# Changing an antibody Fv directed at Cas2

The starting design is an antibody Fv modelled against the CRISPR-associated endoribonuclease Cas2 from Brachyspira.

Target sequence: MPFRLEDKYLILLIFFDLPTKTKYEKRIATKFRNHLLKDGFFMIQFSVYARISKNYALLEKHINRINKYLPNNGSVKTLIINKEQYNSMKELINTEEYNFEKCYRNSNQILYL

Starting design: VH: EVQLQESGAELMKPGASVKISCKATGYTGIYAYYEWIKQRPGHSLEWIGEIDLLDGDTYYNEKVKGKVTFTADASSNTAYMQLSSLTSEDSAVYYCARRDSTDVYWGQGTTLTVSS VL: DIELTQSPATLSVTPGDSVSLSCRASQSVDNFLHWYQQKSHESPRLLIKYANTLESGIPSRFSGSGSGTDFTLSINSVETEDFGVYFCQQTKSDTDTFGGGTKLDIK

This is the structural model for those sequences.
Amino acid sequence: MPFRLEDKYLILLIFFDLPTKTKYEKRIATKFRNHLLKDGFFMIQFSVYARISKNYALLEKHINRINKYLPNNGSVKTLIINKEQYNSMKELINTEEYNFEKCYRNSNQILYL
Amino acid sequence: EVQLQESGAELMKPGASVKISCKATGYTGIYAYYEWIKQRPGHSLEWIGEIDLLDGDTYYNEKVKGKVTFTADASSNTAYMQLSSLTSEDSAVYYCARRDSTDVYWGQGTTLTVSS
Amino acid sequence: DIELTQSPATLSVTPGDSVSLSCRASQSVDNFLHWYQQKSHESPRLLIKYANTLESGIPSRFSGSGSGTDFTLSINSVETEDFGVYFCQQTKSDTDTFGGGTKLDIK
């Protein structure tokens, strides 16, 4: 089914599980997370990040950048969803200290979903 | 196989500066730290610090504040250590070591002699 | 800085003896403690990583034990090529430290 231009907003979700036992592993994990933040991802919960994109071509560029700074060890997975799917996410529990999307909105980062 | 090649022995006068290099070959990843270790004759190993090859982040032993500067060239897999205002206390063998999450590789050492 | 204290400073033995070298940390380094051998005019050689993992190519007569603050390097039946200086290193903190060394001499 074709989407209208405004319905074509896409969200790139990234999920990761990286080793953090040694000080070097901890530093690598922190640098990976910082690369995601610098590339415009925002955290929705620990080890789960999201990036809003206007189209698949921009998503491909973001994936290509992620590939350039992947850690040598661990697991990194991506999933592309549309805005409707993202907005359908249910918060079964979300205590105040775990509300990371609130922090993102309040930091003057660009986009609301 | 990863191999480290340090620059050759140096004979220097007090007050001068010297730059020691450490080049890695056979490397396959981007996340690595170059460590620098000093050893005076008859003494233990002294950790000087390390530099992250990827972004240039440095970690120095506080005891070498103002004496040592690390740089790195990721494109050539080469780390550098510059020693300034040399004194006889700087006469030592200087080792480089390259560390990733699982392995460490040592250079053969660079002998620095500072004499008046 | 985490201080590493090695003892004894010197250990004189006859080939065939079994020995234990001690490394004590001023605070816990978990298992981020490594053992090196250094012979005269050579680079340090990694023997044991992460307290008890034998490095590839190192003879099985070498073993490591301990965690937290107290660590031991054991050499079962010392051979003539084993004489030299042994160092421990911690990599728990952002500032690495080495012990003062234990010299293993022939008696």
């Amino acid at each position: 089914m074709p989407f209208r231009l405004e319905d074509k907003y896409l969200i790139l979700l990234i999920f990761f599980d990286l080793p953090t036992k040694t000080k070097y592993e901890k530093r690598i994990a922190t640098k990976f997370r910082n690369h995601l933040l610098k590339d415009g991802f925002f955290m929705i919960q620990f080890s789960v990040y999201a990036r809003i994109s206007k189209n698949y071509a921009l998503l491909e560029k973001h994936i290509n950048r992620i590939n350039k700074y992947l850690p040598n060890n661990g697991s990194v997975k991506t999933l592309i969803i549309n805005k409707e799917q993202y907005n359908s996410m249910k918060e079964l529990i979300n205590t105040e200290e775990y509300n990371f999307e609130k922090c993102y909105r309040n930091s003057n980062q660009i986009l609301y979903l | 196989e990863v191999q480290l090649q340090e620059s050759g022995a140096e004979l220097m006068k007090p007050g001068a500066s010297v730059k020691i290099s450490c080049k890695a070959t056979g490397y396959t990843g981007i996340y690595a730290y170059y460590e620098w270790i000093k050893q005076r004759p008859g003494h233990s190993l002294e950790w000087i610090g390390e530099i992250d090859l990827l972004d240039g982040d440095t970690y120095y032993n506080e005891k070498v504040k103002g004496k040592v500067t690390f740089t790195a060239d990721a494109s050539s897999n080469t780390a550098y250590m510059q020693l300034s205002s040399l004194t006889s206390e700087d006469s030592a063998v200087y080792y480089c070591a390259r560390r990733d999450s699982t392995d460490v590789y040592w250079g053969q050492g660079t002998t620095l002699t500072v004499s008046s | 800085d985490i201080e590493l204290t090695q003892s004894p400073a010197t250990l004189s033995v006859t080939p065939g003896d079994s020995v234990s070298l001690s490394c004590r940390a001023s605070q816990s380094v978990d298992n981020f403690l490594h053992w090196y051998q250094q012979k005269s005019h050579e680079s340090p050689r990694l023997l044991i990583k992460y307290a008890n993992t034998l490095e590839s190519g190192i003879p099985s007569r070498f073993s490591g034990s301990g965690s937290g603050t107290d660590f031991t390097l054991s050499i079962n039946s010392v051979e003539t090529e084993d004489f030299g200086v042994y160092f421990c290193q911690q990599t728990k903190s952002d500032t690495d430290t080495f012990g003062g060394g234990t010299k293993l001499d022939i008696k």

Numbering is sequential along each chain, and binder residues are marked heavy or light. The Fv sits on a largely helical, positively charged patch. Heavy Asp52, Asp55 and Asp57 pair with target Lys31, while heavy Glu50 and light Asp94 and Asp96 share target Lys23 and Arg27. Heavy Tyr33 rests against target Tyr24 and Arg27, and heavy Tyr31 against target Ile28, Tyr69 and Pro71.

All structures and outcomes come from computed models and their comparison, and none is measured. Each mutant is made from and compared with the baseline, the best design so far.

1. Applied to this binder, heavy p.Tyr33Lys + heavy p.Glu35Ser is predicted to be severely detrimental to binding. In CDR-H1, heavy Tyr33 had supplied packing and a hydrogen bond to target Lys31, while heavy Glu35 only grazed target Tyr24. The mutant cannot be placed reliably. Adding positive charge and removing an acid beside a basic patch may explain this.

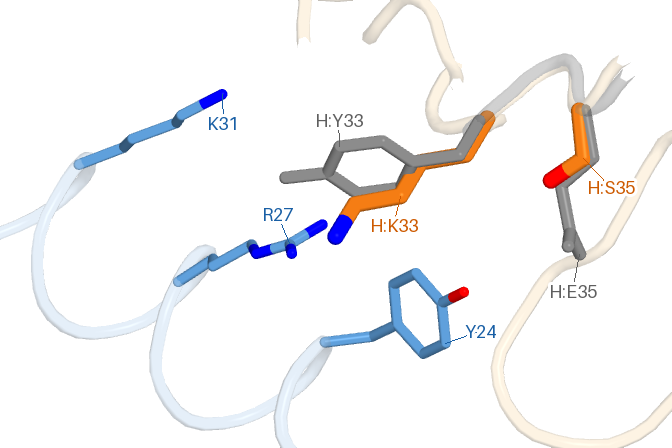
Heavy p.Tyr33Lys + heavy p.Glu35Ser overlaid on the earlier pose, with old side chains gray, new ones orange, and target Tyr24, Arg27 and Lys31 blue. Only one of the repeated predictions is pictured each time, with dashes for its possible hydrogen bonds; a bond that most other predictions lack is treated as absent in the text.

2. As a result of heavy p.Tyr33Lys + light p.Ser93Asn, predicted affinity decreases sharply. Light Ser93, in CDR-L3, had a backbone hydrogen bond to target Lys23; the new contacts are too uncertain to describe. Suspicion falls on the lysine shared with the previous mutant, although it is not tested alone.

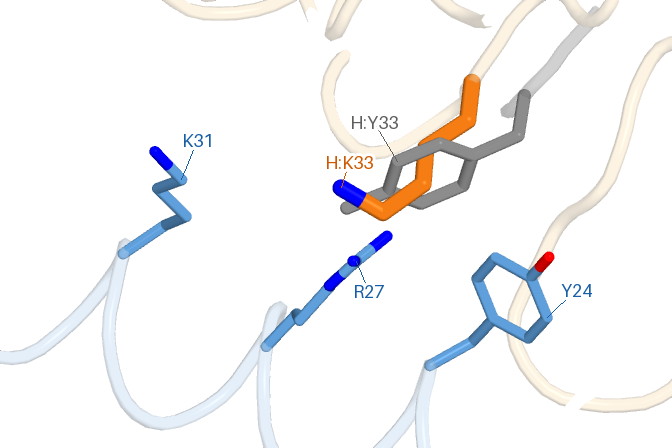
Heavy p.Tyr33Lys with target Tyr24, Arg27 and Lys31.

3. Light p.Asn31Asp + light p.Phe32Leu seems, in the model, to help binding. In CDR-L1, light Asp31 forms a salt bridge with target Lys21, where asparagine had no lasting contact. Leucine gives up most of the phenylalanine's packing against target Lys21 and Thr22. The new charge pair plausibly helps, but the gain belongs to the changes together. Both enter the baseline.

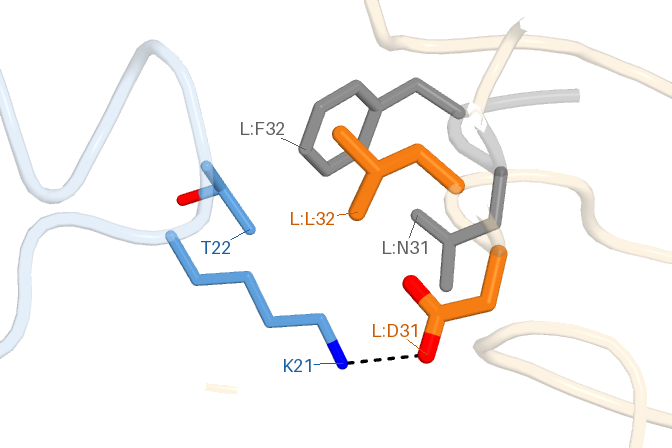
Light p.Asn31Asp + light p.Phe32Leu with target Lys21 and Thr22.

4. Heavy p.Tyr33Arg + light p.Asp96Trp appears to impair predicted binding greatly. It removes both the ring lying against target Tyr24 and Arg27 and a CDR-L3 salt bridge to target Lys23, and no dependable arrangement emerges. Charge repulsion and added bulk could each contribute. The baseline stands.

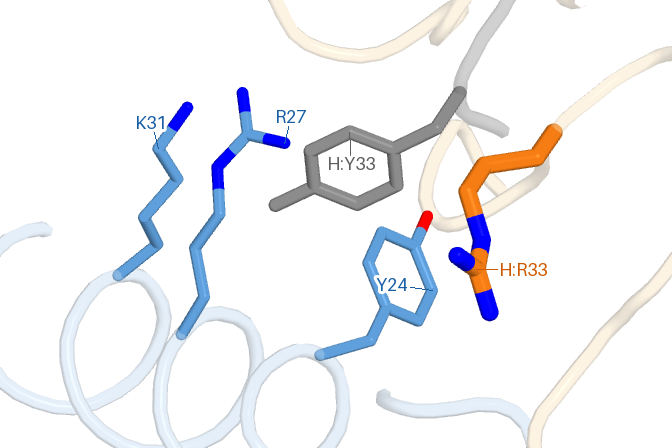
Heavy p.Tyr33Arg with target Tyr24, Arg27 and Lys31.

5. Computed binding after heavy p.Asp55Glu + light p.Asp94Glu is about the same. Each acid grows by one methylene and keeps its salt bridge: heavy Glu55 with target Lys31, which it now also packs against, and light Glu94 with target Arg27. Either length seems acceptable, and neither change is kept.

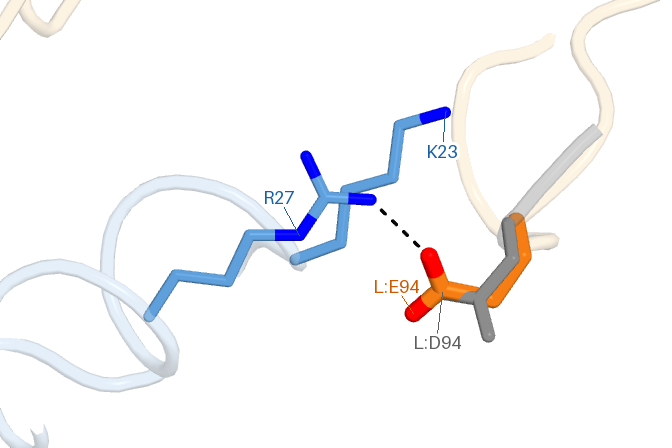
Light p.Asp94Glu with target Lys23 and Arg27.

6. The light p.Tyr50Asp + light p.Asp96Trp mutant looks like a large step backward in the prediction. It sacrifices the CDR-L2 ring resting on target Thr22 and the acid paired with target Lys23. Its placement is uncertain, so new contacts offer no explanation, but an acid added elsewhere evidently does not compensate.

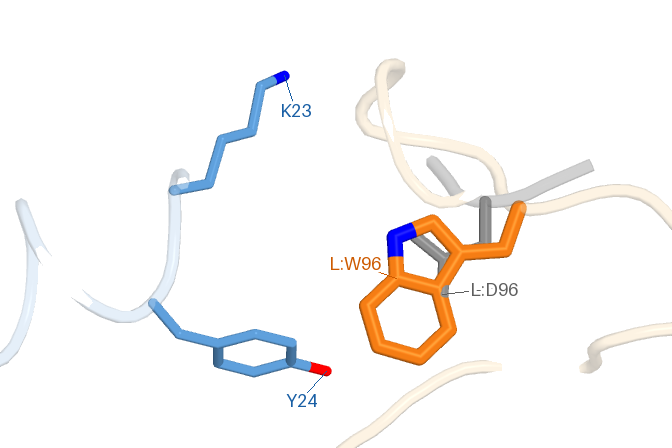
Light p.Asp96Trp with target Lys23 and Tyr24.

7. Applied to the baseline, heavy p.Tyr31Val + light p.Asp96Phe is predicted to be detrimental to binding. Valine still touches target Ile28 and Tyr69, but loses target Leu70, Pro71 and the hydrogen bond to the Tyr69 backbone. Phenylalanine trades a salt bridge for packing against target Lys23 and Tyr24, and light Asp94 loses its bridge to target Arg27. Either change could be responsible.

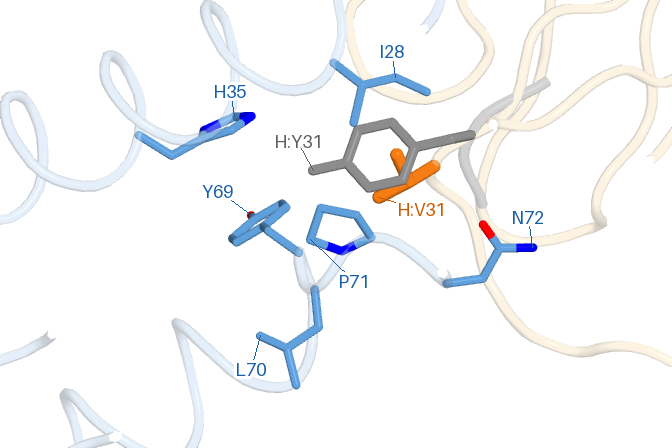
Heavy p.Tyr31Val with target residues including Ile28, Tyr69, Leu70 and Pro71.

8. As a result of heavy p.Tyr33Phe + light p.Leu32Phe, predicted affinity holds. Heavy Phe33 stays against target Tyr24 and Arg27 and also reaches Ile28, suggesting that the hydroxyl is dispensable. Light Phe32 regains its packing on target Lys21 and Thr22, while heavy Glu50 loses its bridge to target Lys23. The baseline is unchanged.

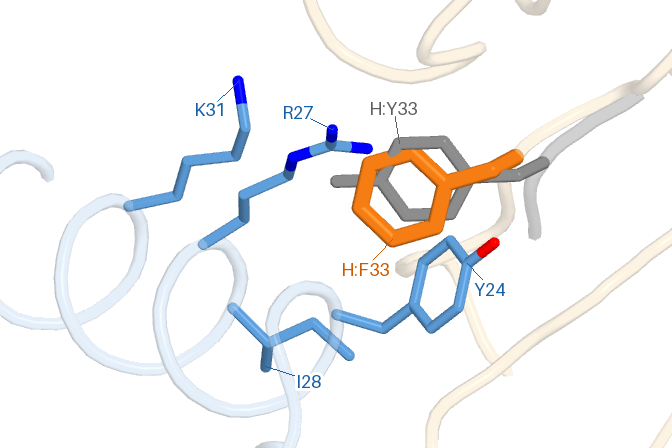
Heavy p.Tyr33Phe with target Tyr24, Arg27, Ile28 and Lys31.

9. Light p.Asp96Tyr seems to hurt modelled binding. The ring lies against target Lys23 and Tyr24 and hydrogen-bonds to the latter. However, the aspartate's salt bridge to target Lys23 disappears, as does that between light Asp94 and target Arg27. This single change suggests that charge pairing is worth more here than aromatic packing.

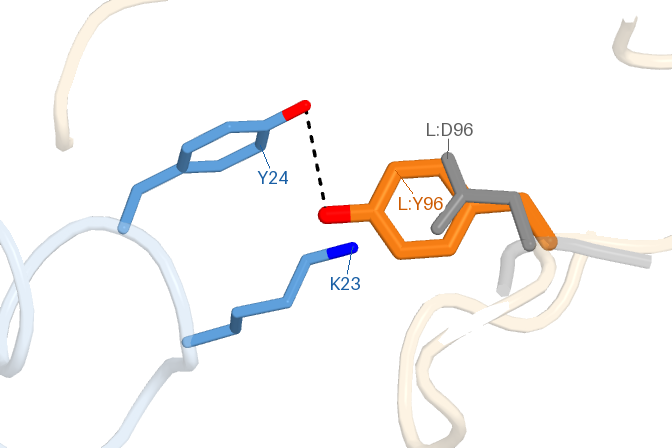
Light p.Asp96Tyr with target Lys23 and Tyr24.

10. Light p.Thr91Ser appears to have no effect on predicted binding. Either side chain at this CDR-L3 position only brushes target Lys23, so the missing methyl group probably contributes little. Threonine stays.

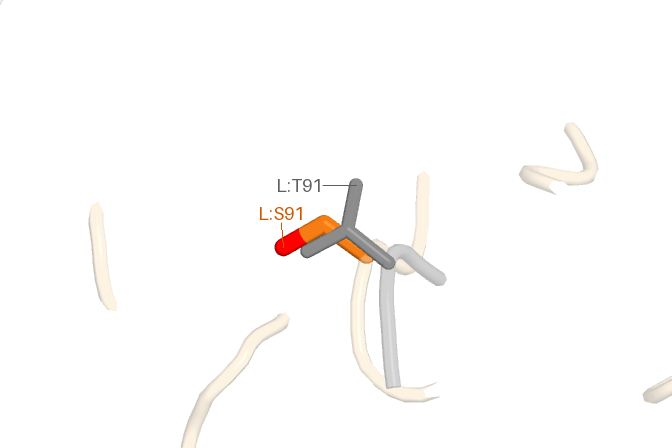
Light p.Thr91Ser, with no target residue near enough to draw.

11. Expected binding after light p.Tyr50Leu is about the same. Tyrosine rested on target Thr22, whereas leucine merely skims target Lys21 and Thr22. The ring's packing therefore seems a minor contribution. The change is not kept.

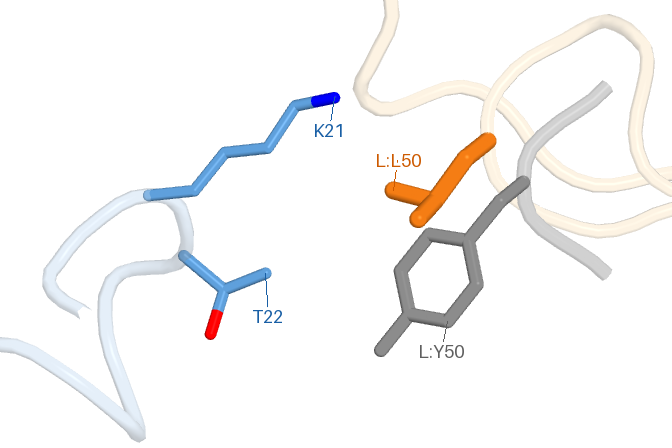
Light p.Tyr50Leu with target Lys21 and Thr22.

12. The heavy p.Tyr31Gln mutant looks like a wash in the model. Glutamine keeps contact with target Ile28 but gives up Tyr69, Leu70 and Pro71, including the backbone hydrogen bond. Heavy Ile30 also leaves target Tyr69. The contacts do not explain why these losses cost so little. Tyrosine remains.

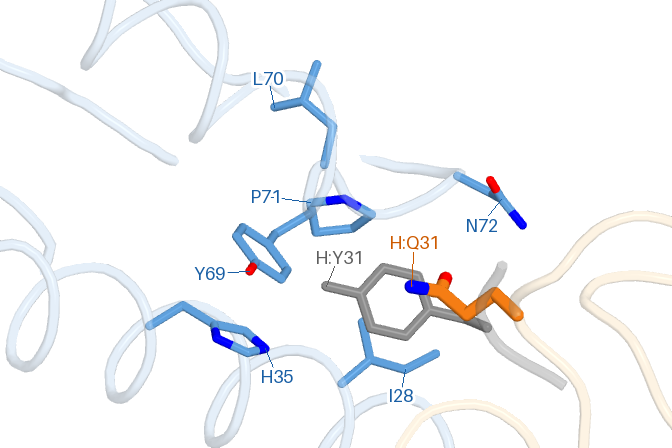
Heavy p.Tyr31Gln with target residues including Ile28, Tyr69, Leu70 and Pro71.

13. Applied to the baseline, heavy p.Tyr33Phe + light p.Thr91Gly is predicted to be neutral for binding. Phenylalanine again meets target Tyr24, Arg27 and Ile28, supporting the idea that a ring suffices. Glycine loses a faint contact with target Lys23, and light Ser93 loses its backbone hydrogen bond to that lysine. Neither change is retained.

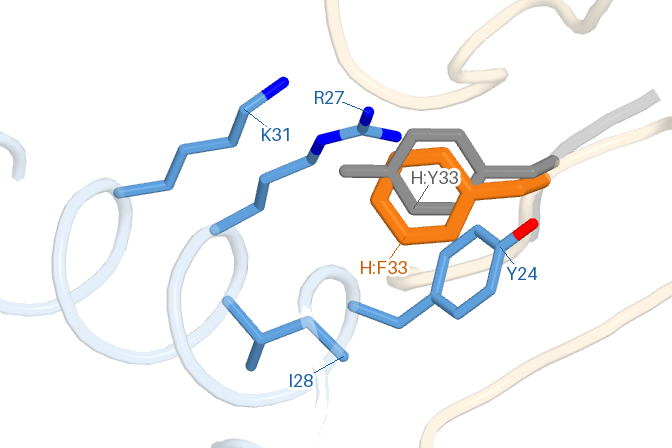
Heavy p.Tyr33Phe with target Tyr24, Arg27, Ile28 and Lys31.

14. As a result of heavy p.Leu54Val + heavy p.Asp57Glu, predicted affinity increases. In CDR-H2, valine drops leucine's marginal contact with target His35, and glutamate preserves the bridge to target Lys31. Heavy Tyr31 gains packing against target Lys31 and His35, and heavy Tyr59 a hydrogen bond to target Arg27. The benefit may come from these neighbours settling more closely, and cannot be assigned to either change alone. Both join the baseline.

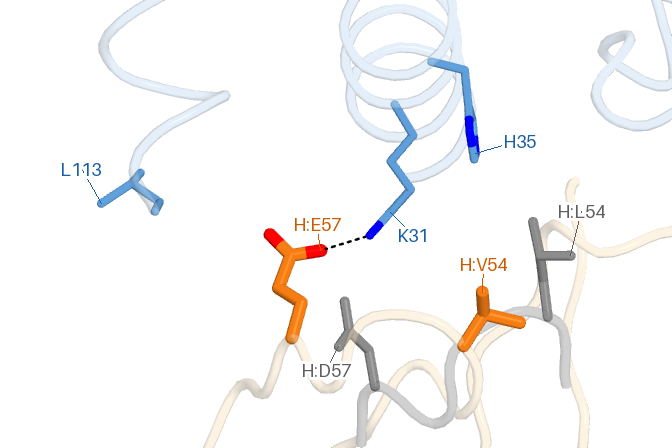
Heavy p.Leu54Val + heavy p.Asp57Glu with target Lys31, His35 and Leu113.

15. Light p.Leu32Glu seems to help computed binding. Where leucine scarcely reached the target, glutamate lies against target Thr22 and hydrogen-bonds to the Lys23 backbone. Light Thr91 also gains a backbone hydrogen bond to target Lys23 and packing against Tyr24. A long, acidic hydrogen-bond acceptor plausibly suits this lysine-rich stretch. The change is carried forward.

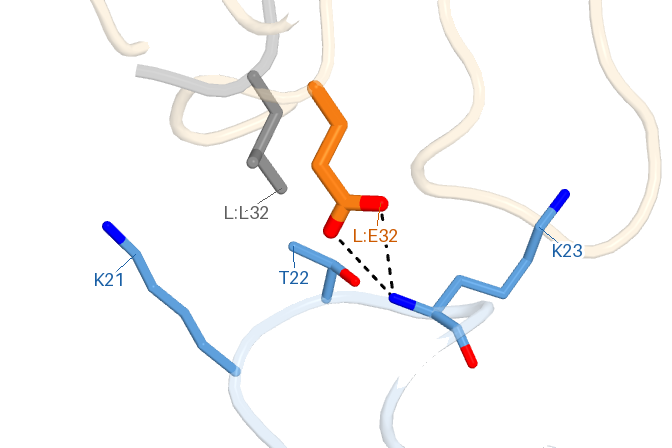
Light p.Leu32Glu with target Lys21, Thr22 and Lys23.

16. Heavy p.Tyr59Ile + light p.Glu32Ser appears to impair modelled binding severely. Isoleucine loses the tyrosine's hydrogen bond to target Arg27 and most of its packing. Serine, probably too short, no longer holds target Thr22 or Lys23, and heavy Glu50 loses its hydrogen bond to target Tyr24. Each change's share is unknown, and both are dropped.

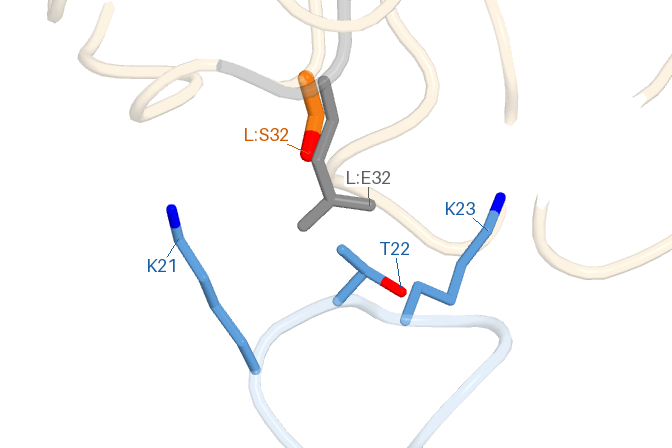
Light p.Glu32Ser with target Lys21, Thr22 and Lys23.

17. Predicted binding after heavy p.Tyr31Val + light p.Asp94Arg is weaker. Valine retains only target Ile28 and Tyr69 from the tyrosine's broad footprint, without the hydrogen bond. Arginine puts a positive charge beside target Arg27, where there was a salt bridge. Repulsion is a likely contributor, although it is not separated from the lost packing.

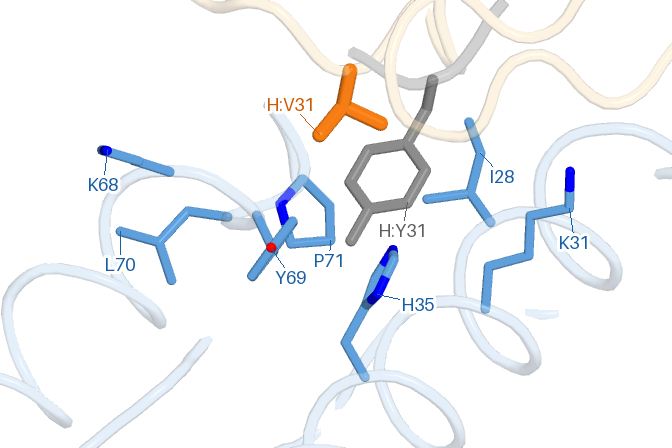
Heavy p.Tyr31Val with target residues including Ile28, Lys31, His35, Tyr69 and Pro71.

The best design is mutant 15, which differs from the start by heavy p.Leu54Val + heavy p.Asp57Glu + light p.Asn31Asp + light p.Phe32Glu. It is predicted to bind far better than the start, and its interface is modelled with confidence.

Final design: VH: EVQLQESGAELMKPGASVKISCKATGYTGIYAYYEWIKQRPGHSLEWIGEIDLVDGETYYNEKVKGKVTFTADASSNTAYMQLSSLTSEDSAVYYCARRDSTDVYWGQGTTLTVSS VL: DIELTQSPATLSVTPGDSVSLSCRASQSVDDELHWYQQKSHESPRLLIKYANTLESGIPSRFSGSGSGTDFTLSINSVETEDFGVYFCQQTKSDTDTFGGGTKLDIK

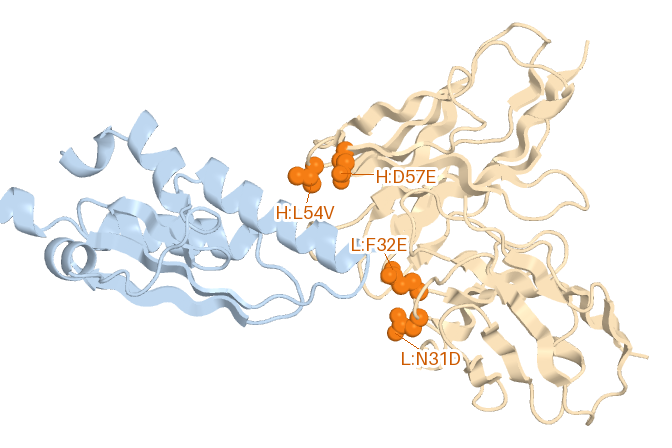
The final complex, with the target pale blue, the binder pale orange and side chains that differ from the start as orange spheres.

The predictions favor a binder that meets this target's positive charges with acids. Light Asp31 pairs with target Lys21, light Asp96 with target Lys23, light Asp94 and heavy Glu50 with target Arg27, and heavy Asp52, Asp55 and Glu57 with target Lys31. Glutamate is favored at light 32, where it reaches the target backbone, and at heavy 57 when accompanied by heavy Val54.

Among these acids, the models favor keeping an aromatic ring at heavy 33 and probably tyrosine at heavy 59, although both inferences rest on paired changes. They tolerate glutamine at heavy 31, leucine at light 50 and smaller residues at light 91, at least in the baseline tested. They argue against an aromatic in place of light Asp96 and, less directly, against positive charge at heavy 33 or light 94.